# A minibinder on the sheet and helix of a HicA toxin

The binder covered a surface of a bacterial type II toxin-antitoxin system HicA family toxin that took in several strands, their adjoining loops and one side of a helix. The structures and outcomes described here were all computed predictions, and none was tested by experiment.

Target sequence: MTKSEKKNQRIRRNPQNIKFSDFVSWLEDNGFTLDRVQGSHYIFVHPRIETPVNAQKKKDGTAKAYQIKQAIKIIDGDL

Starting minibinder, 73 residues: MDNRDFRRALREVIRFYDRHGVLDAAFIERQVRRQERPENYAGMSEDEMEDARFQLRLTARQIIARDERRRAQ

The two are predicted to dock like this:
């Protein structure tokens, strides 16, 4: 199993306590690119997915679990 | 919020923009709250509600900008 496949499994199994850098890398693996930063919001876009992804880094360096759950739905076509 | 609920909220927010020229925060909040189904009704924290409102506004803004760009071509 590749590093990318392991990361994808880990994030999808449990979106809690995922490092912000790992979430960003996972978004990039799924074809998203950083479009802009608006305040604390990193806004990622995909050329074929209409719904952008919002990502914020918590003080402890992790991503917000709810935002990861939303990103999973966006990628899977459920949002 | 599932895809159908999200798309319905999105249509309403864009329609409101078409009529009033604004992405109104109170209207967006109302649309997010209307999408709470019984299984989700008591489960969303204020942070999760804020994320949902931000996502809806973000997506609406992107569609509006893309549509405006298409008309300008």
């Amino acid at each position: 199993m590749t590093k990318s496949e392991k990361k994808n499994q880990r994030i999808r199994r449990n979106p809690q306590n995922i490092k912000f850098s790992d979430f960003v890398s996972w978004l990039e693996d799924n074809g998203f690119t950083l479009d802009r930063v608006q305040g604390s919001h990193y806004i990622f876009v995909h050329p074929r997915i209409e719904t952008p992804v919002n990502a914020q880094k918590k003080k402890d360096g992790t991503a917000k679990a709810y935002q990861i759950k939303q990103a999973i739905k966006i990628i899977d076509g459920d949002l | 919020m599932d895809n159908r609920d999200f798309r319905r909220a999105l249509r309403e927010v864009i329609r409101f923009y078409d009529r009033h020229g604004v992405l109104d925060a109170a209207f967006i909040e109302r649309q997010v709250r209307r999408q709470e189904r019984p299984e989700n009704y008591a489960g969303m924290s204020e942070d999760e509600m804020e994320d949902a409102r931000f996502q809806l506004r973000l997506t609406a803004r992107q569609i509006i900008a893309r549509d405006e760009r298409r008309r300008a071509q």

The binder's fourth helix made most of the starting contacts, while its first helix reached the target's C-terminal end. Each variant was built on the best design so far, called the template, and took its place only if predicted to bind better.

## The first helix and the ends of the fourth

Binding by the N3M and Q62H variant was predicted to far surpass that of the starting template. Binder Asn3 had rested against target Asp78 and Leu79, whereas Met3 lay against Lys73 and Ile74 of the target. Binder His62 kept the glutamine's contact with target Pro52. The backbone of binder Met1 gained a hydrogen bond to target Gln70, and binder Phe6 left target Leu79. Methionine plausibly suited its nonpolar surroundings, but neither replacement was tested alone. Both were carried forward.

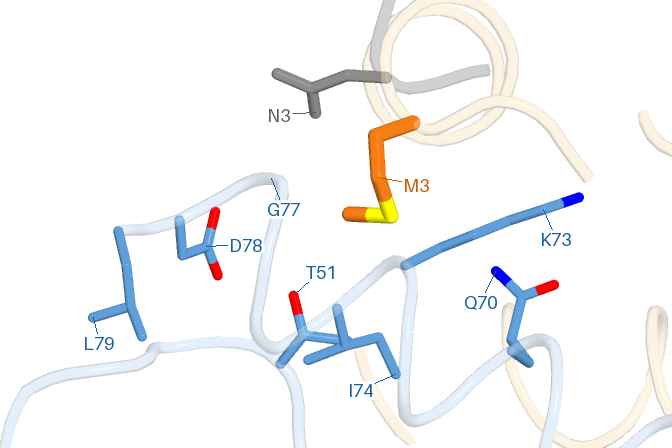
N3M is shown with the old side chain in gray, the new one in orange and target residues, including Lys73, Ile74 and Leu79, in blue. Throughout, dashed lines are the polar contacts of just the one model drawn; a bond that most other predictions lack is treated as absent in the text.

The predicted effect of E36Y, M49R and D51N was stronger binding. Binder positions 36 and 49 made no lasting target contact before or after. Asn51, in the binder's fourth helix, stayed against target Tyr66 but gave up the aspartate's salt bridge to target Lys64 and hydrogen bond to target Gln67. Binder Asp47 now touched and hydrogen-bonded to that tyrosine, while binder Met44 left it. This rearrangement may have outweighed the lost bonds. All three replacements entered the template.

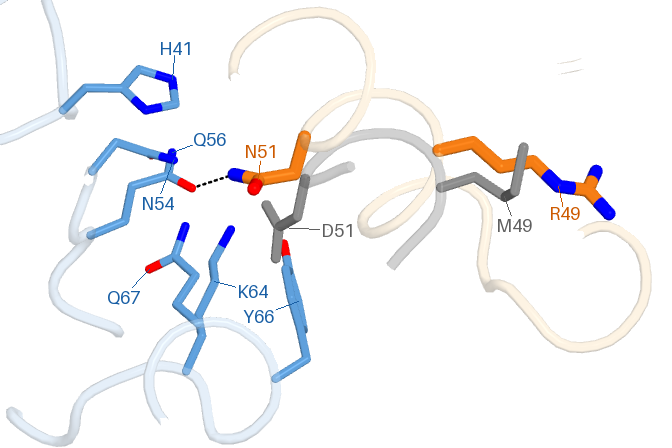
D51N and M49R are shown with target Lys64, Tyr66 and Gln67.

## The central strands and the interface edges

With F54L and Q55H, the binder was expected to bind much less readily than the template. Midway along its fourth helix, Phe54 had lain against target strand residues Gln38, His41 and Asn54. Binder Gln55 had hydrogen-bonded to target Asn54 and the backbone of target Pro52. The variant could not be placed reliably, suggesting that the ring, the amide or both anchored the helix.

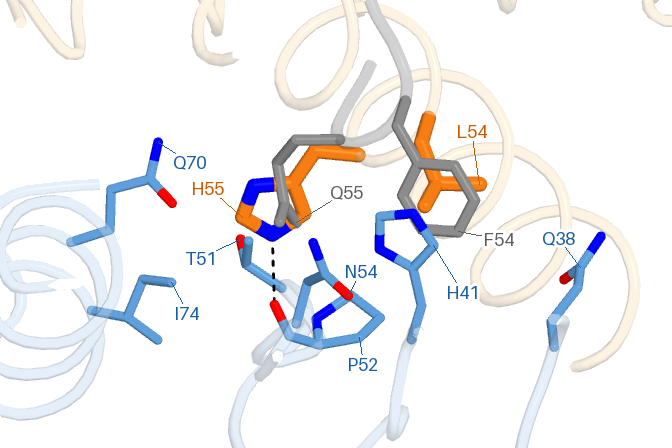
F54L and Q55H are shown with target Gln38, His41, Pro52 and Asn54.

The D5A and Q55N interface was predicted to be worse than the template's. Binder position 5 had no stable target contact with either residue. Binder Asn55 hydrogen-bonded to target Asn54 and Gln70 but lost the bond to the target's Pro52 backbone. Asparagine carries the same amide on a chain one carbon shorter, so reach may have mattered.

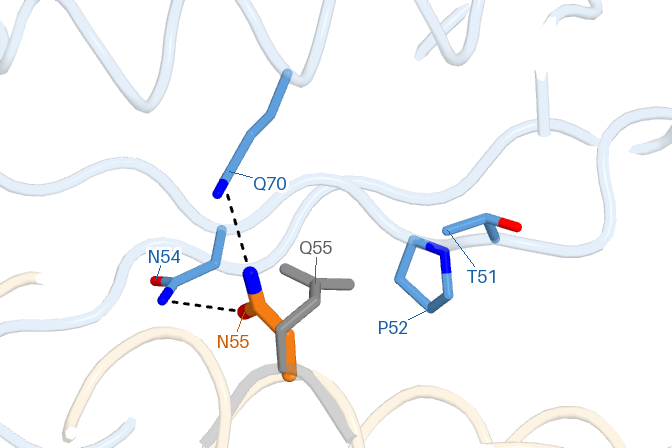
Q55N is shown with target Pro52, Asn54 and Gln70.

Modelled binding by the M1E, R7N and R66H variant trailed far behind the template's. Binder Glu1 kept a backbone hydrogen bond to target Lys73 but lost methionine's packing against target Gln70. Binder Arg7 had hydrogen-bonded to the backbone of target Asp78, a residue that the shorter Asn7 only grazed. Binder His66 lost the arginine's faint contact with target Ile49 and Glu50, and binder Gln55 lost its bond to target Asn54. These losses probably added up.

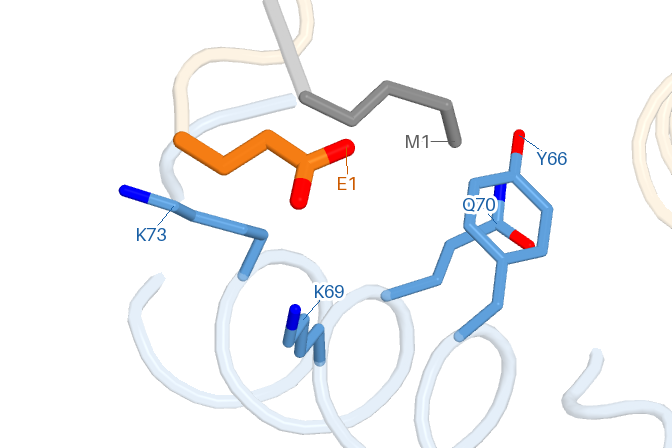
M1E is shown with target Gln70 and Lys73.

The expected effect of M1S, R7S and F54V was much weaker binding than the template's. Neither serine held on to the target, and binder Val54 retained only target His41 of the phenylalanine's partners. Binder Gln55 and Leu58 also changed contacts. The smaller side chains apparently left too much uncovered for a new salt bridge, between binder Asp2 and target Lys73, to compensate.

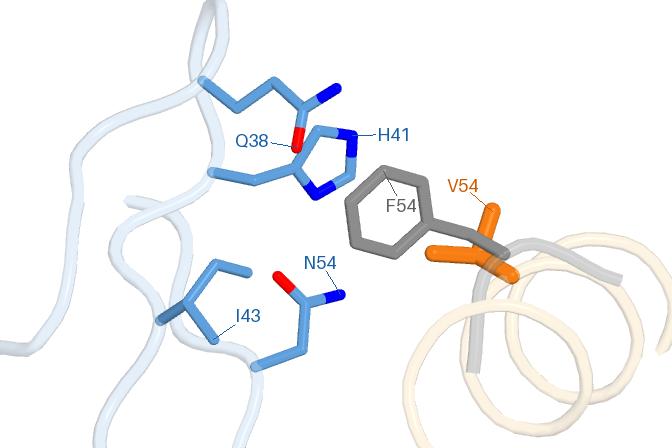
F54V is shown with target Gln38, His41, Ile43 and Asn54.

Carrying N51S and F54S, the binder was predicted to engage the target far less readily than the template did. No dependable arrangement of the complex emerged. Serine was probably too small to replace the asparagine against target Tyr66, the phenyl ring against the target strands, or both.

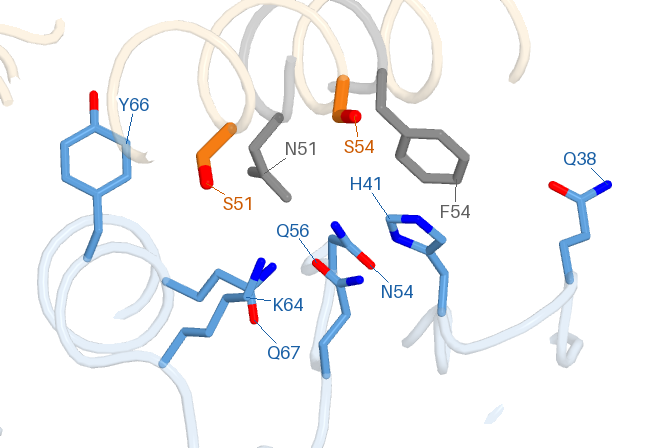
N51S and F54S are shown with target His41, Asn54 and Tyr66.

## The target's Pro52 loop and C-terminal end

For E48D, Q55I and H62Y, the computed interface was far poorer than the template's. In the template, binder Glu48 had leaned on target Tyr66, and binder His62 on target Val45, Glu50 and Pro52. The variant's placement was uncertain, so its contacts could not be read. One possible cause was that isoleucine cannot make the side-chain hydrogen bonds of binder Gln55.

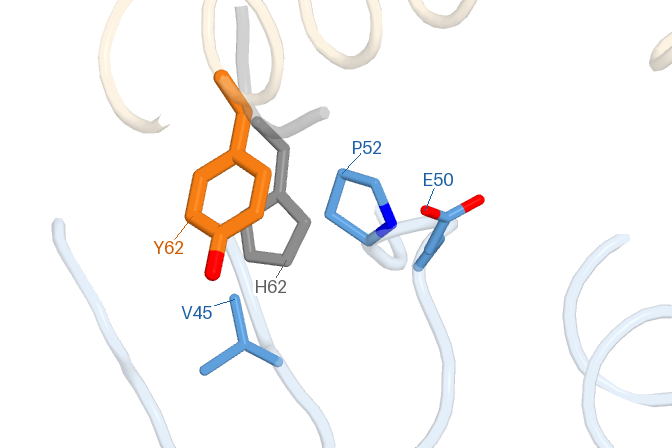
H62Y is shown with target Val45, Glu50 and Pro52.

Predicted binding by the R7Y and T59W variant fell far short of the template's. Binder Thr59 had sat against target Thr51 and Pro52, where a bulky indole may not have fitted. The binder also lost the arginine that had bonded to the target's Asp78 backbone. Without a trustworthy model of the complex, both explanations remained tentative.

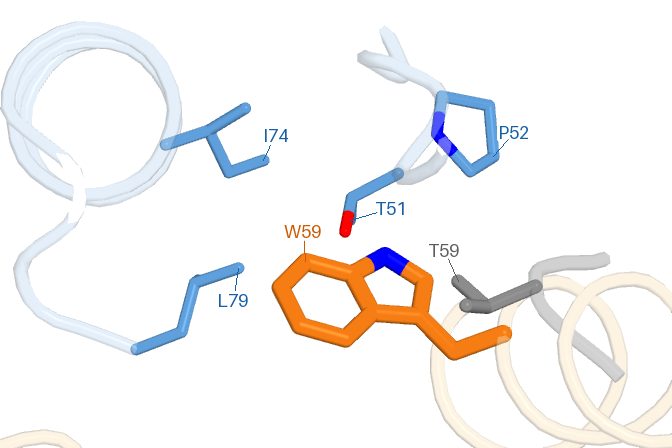
T59W is shown with target Thr51, Pro52, Ile74 and Leu79.

The predicted effect of M3D, H20N and D24P was binding neither stronger nor weaker than that of the template, which was kept. Binder Met3 had contacted target Lys73 and Leu79 in this template, and Asp3 only brushed that region. Binder positions 20 and 24 had no steady partners on the target either way. Binder Met1 and Phe6 moved against target Leu79, perhaps making up for the missing methionine.

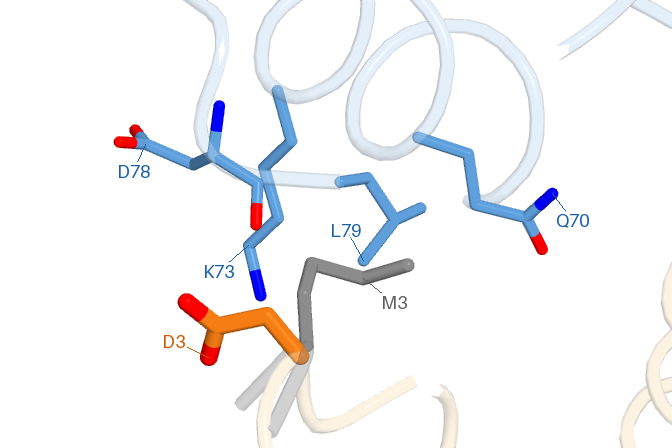
M3D is shown with target Lys73, Asp78 and Leu79.

## Along the binder's fourth helix

With N51Q, F54Y and I63N, the binder was expected to bind far less readily than the template. Binder Gln51 added a hydrogen bond to target Gln67, but Tyr54 lost contact with target Gln38, and Asn63 scarcely reached target Glu50, where the isoleucine had rested. The whole binder shifted, gaining contacts with target Tyr66 and Leu79 while its N-terminus released target Gln70 and Lys73. Keeping an aromatic ring at binder position 54 was not enough in this combination.

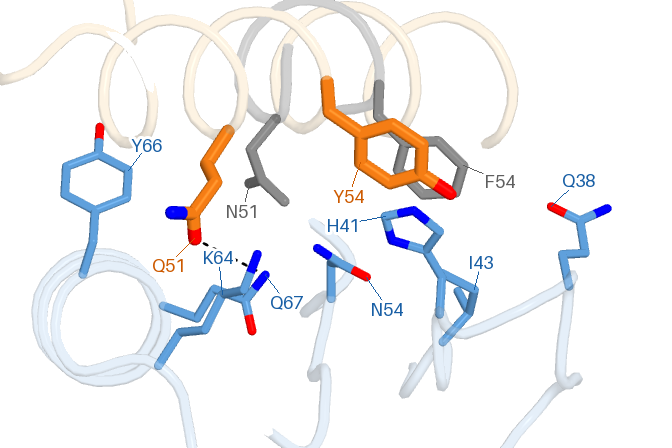
N51Q and F54Y are shown with target His41, Asn54, Tyr66 and Gln67.

The D47Q and L58W interface was modelled as much worse than the template's. Binder Asp47 had formed a salt bridge with target Lys64 as well as its bond to target Tyr66, and binder Leu58 had nestled against target Ile43 and Pro52. No reliable binding position was found. Neutral glutamine could not preserve the charge pair, and tryptophan may have crowded the nonpolar patch.

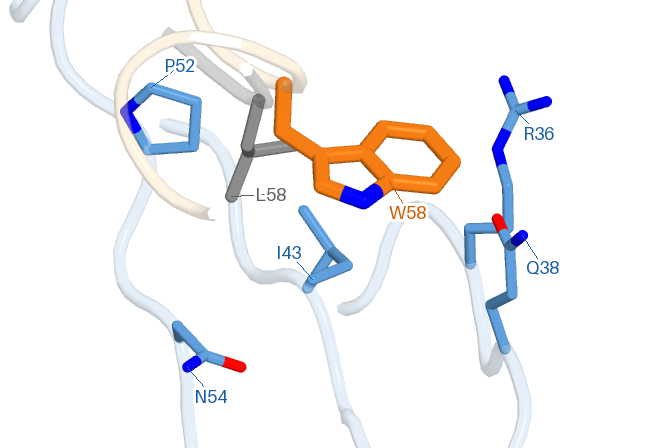
L58W is shown with target Arg36, Ile43 and Pro52.

Computed binding by the F54L, Q55H and T59L variant lagged far behind the template's. As with the first two replacements alone, the complex had no convincing geometry. A larger, nonpolar leucine where the binder's threonine had met target Thr51 and Pro52 did not rescue that pair.

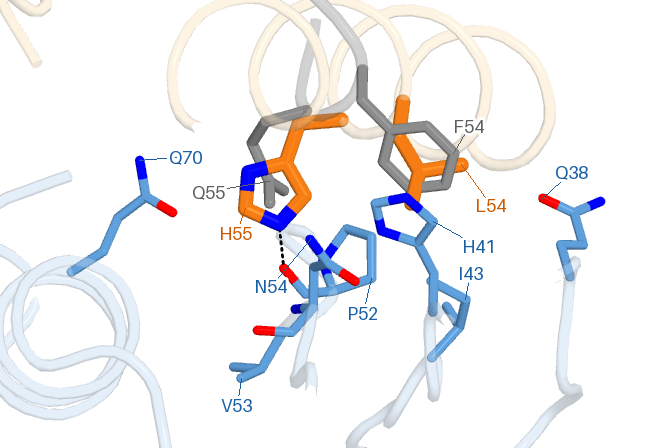
F54L and Q55H are shown with target His41, Ile43, Pro52 and Asn54.

The expected effect of E48M and F54R was a large weakening of binding relative to the template. The old side chains had met target Tyr66 and the patch around target His41, respectively, and the new ones could not be located with confidence. A flexible, charged arginine was plausibly a poor substitute for a flat nonpolar ring.

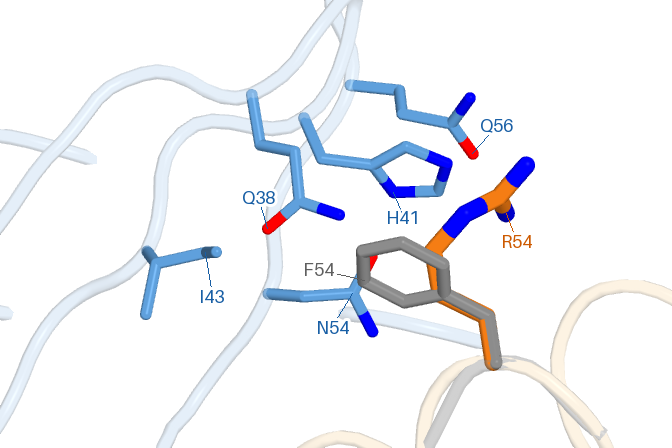
F54R is shown laid onto the template's pose, with target Gln38, His41 and Asn54.

Bearing D18Y and Q55N, the binder was predicted to bind much less readily than the template. Its position on the target was unresolved. Shortening binder Gln55 may again have cost the bond to the target's Pro52 backbone. Binder Asp18 had made no lasting target contact, so the contacts did not explain why this drop exceeded that of the earlier Q55N variant.

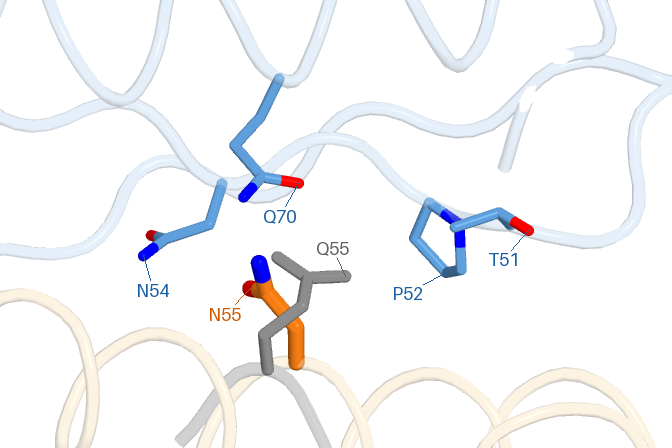
Q55N is shown with target Thr51, Pro52 and Asn54.

For D47Y and F54N, the predicted interface was far inferior to the template's. The variant found no well-defined seat on the target. It lacked both the carboxylate that had paired with target Lys64 and the ring that had covered target His41, and either loss could have been responsible.

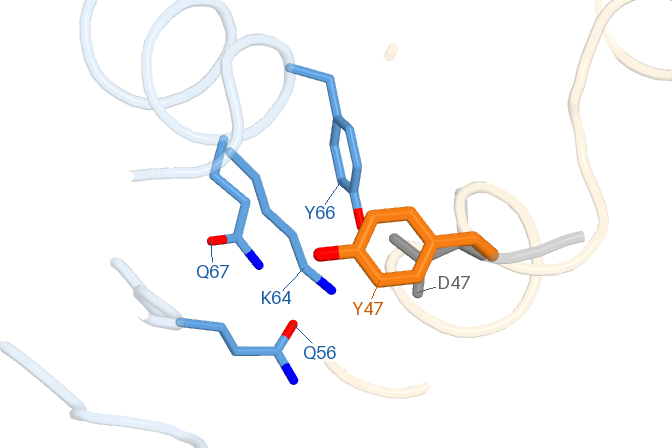
D47Y is shown laid onto the template's pose, with target Lys64 and Tyr66.

Binding by the M1N and L58Y variant was predicted to trail the template's by a wide margin. Binder Asn1 lost the methionine's contacts with target Gln70 and Lys73. Binder Tyr58 kept target Ile43, reached target Arg36 and hydrogen-bonded to target Gln38, but left target Pro52. Binder Gln55 also lost its bond to target Asn54. The new contacts were apparently worth less than those given up.

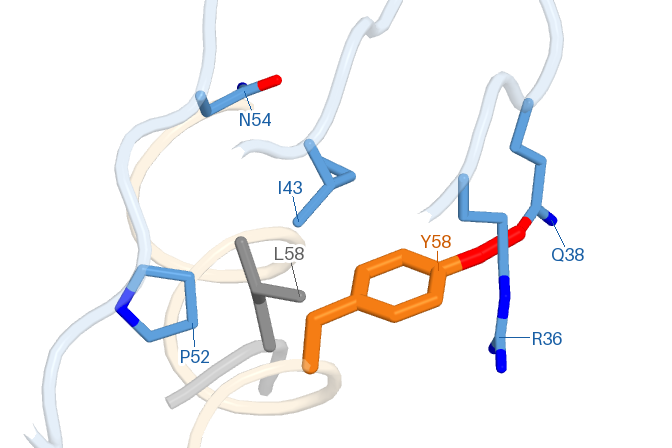
L58Y is shown with target Arg36, Gln38, Ile43 and Pro52.

## The whole interface

The best design in the series was the second variant, which combined N3M, E36Y, M49R, D51N and Q62H. Its interface was modelled with confidence, and it was predicted to bind far better than the start.

Final sequence: MDMRDFRRALREVIRFYDRHGVLDAAFIERQVRRQYRPENYAGMSEDERENARFQLRLTARHIIARDERRRAQ

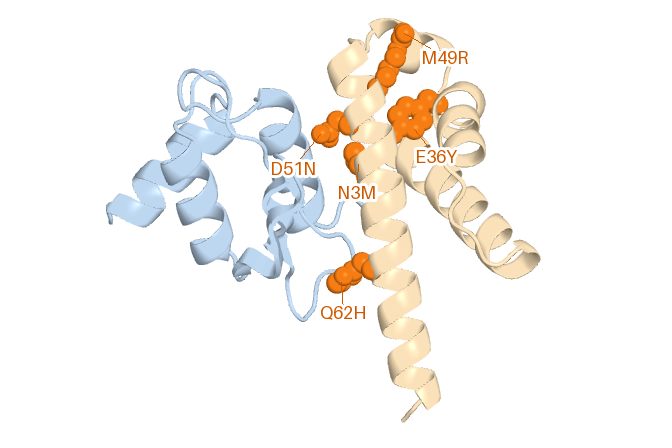
The final complex is shown with the target in pale blue, the binder in pale orange and the side chains that differ from the start as orange spheres.

Against this target, the predictions favored a binder helix centered on Phe54, Gln55 and Leu58. These supplied a phenyl ring for the strands around target His41, an amide long enough to bond with both target Asn54 and the target's Pro52 backbone, and a medium-sized aliphatic group for target Ile43 and Pro52. On one side, the binder's compact Thr59, with His62 and Ile63, covered the target loop from Glu50 to Pro52. On the other, binder Asp47 offered a negative charge to target Lys64 and joined binder Glu48 and Asn51 around target Tyr66. At the edge, the predictions favored the long side chains of binder Met1 and Arg7, while binder position 3 appeared more tolerant.

Because replacements always came in groups, these preferences were inferences. The predictions argued most consistently against replacing binder Phe54 or Gln55, even with close relatives. They also disfavored variants that put large aromatics at binder positions 58 or 59, or removed the charge at binder position 47.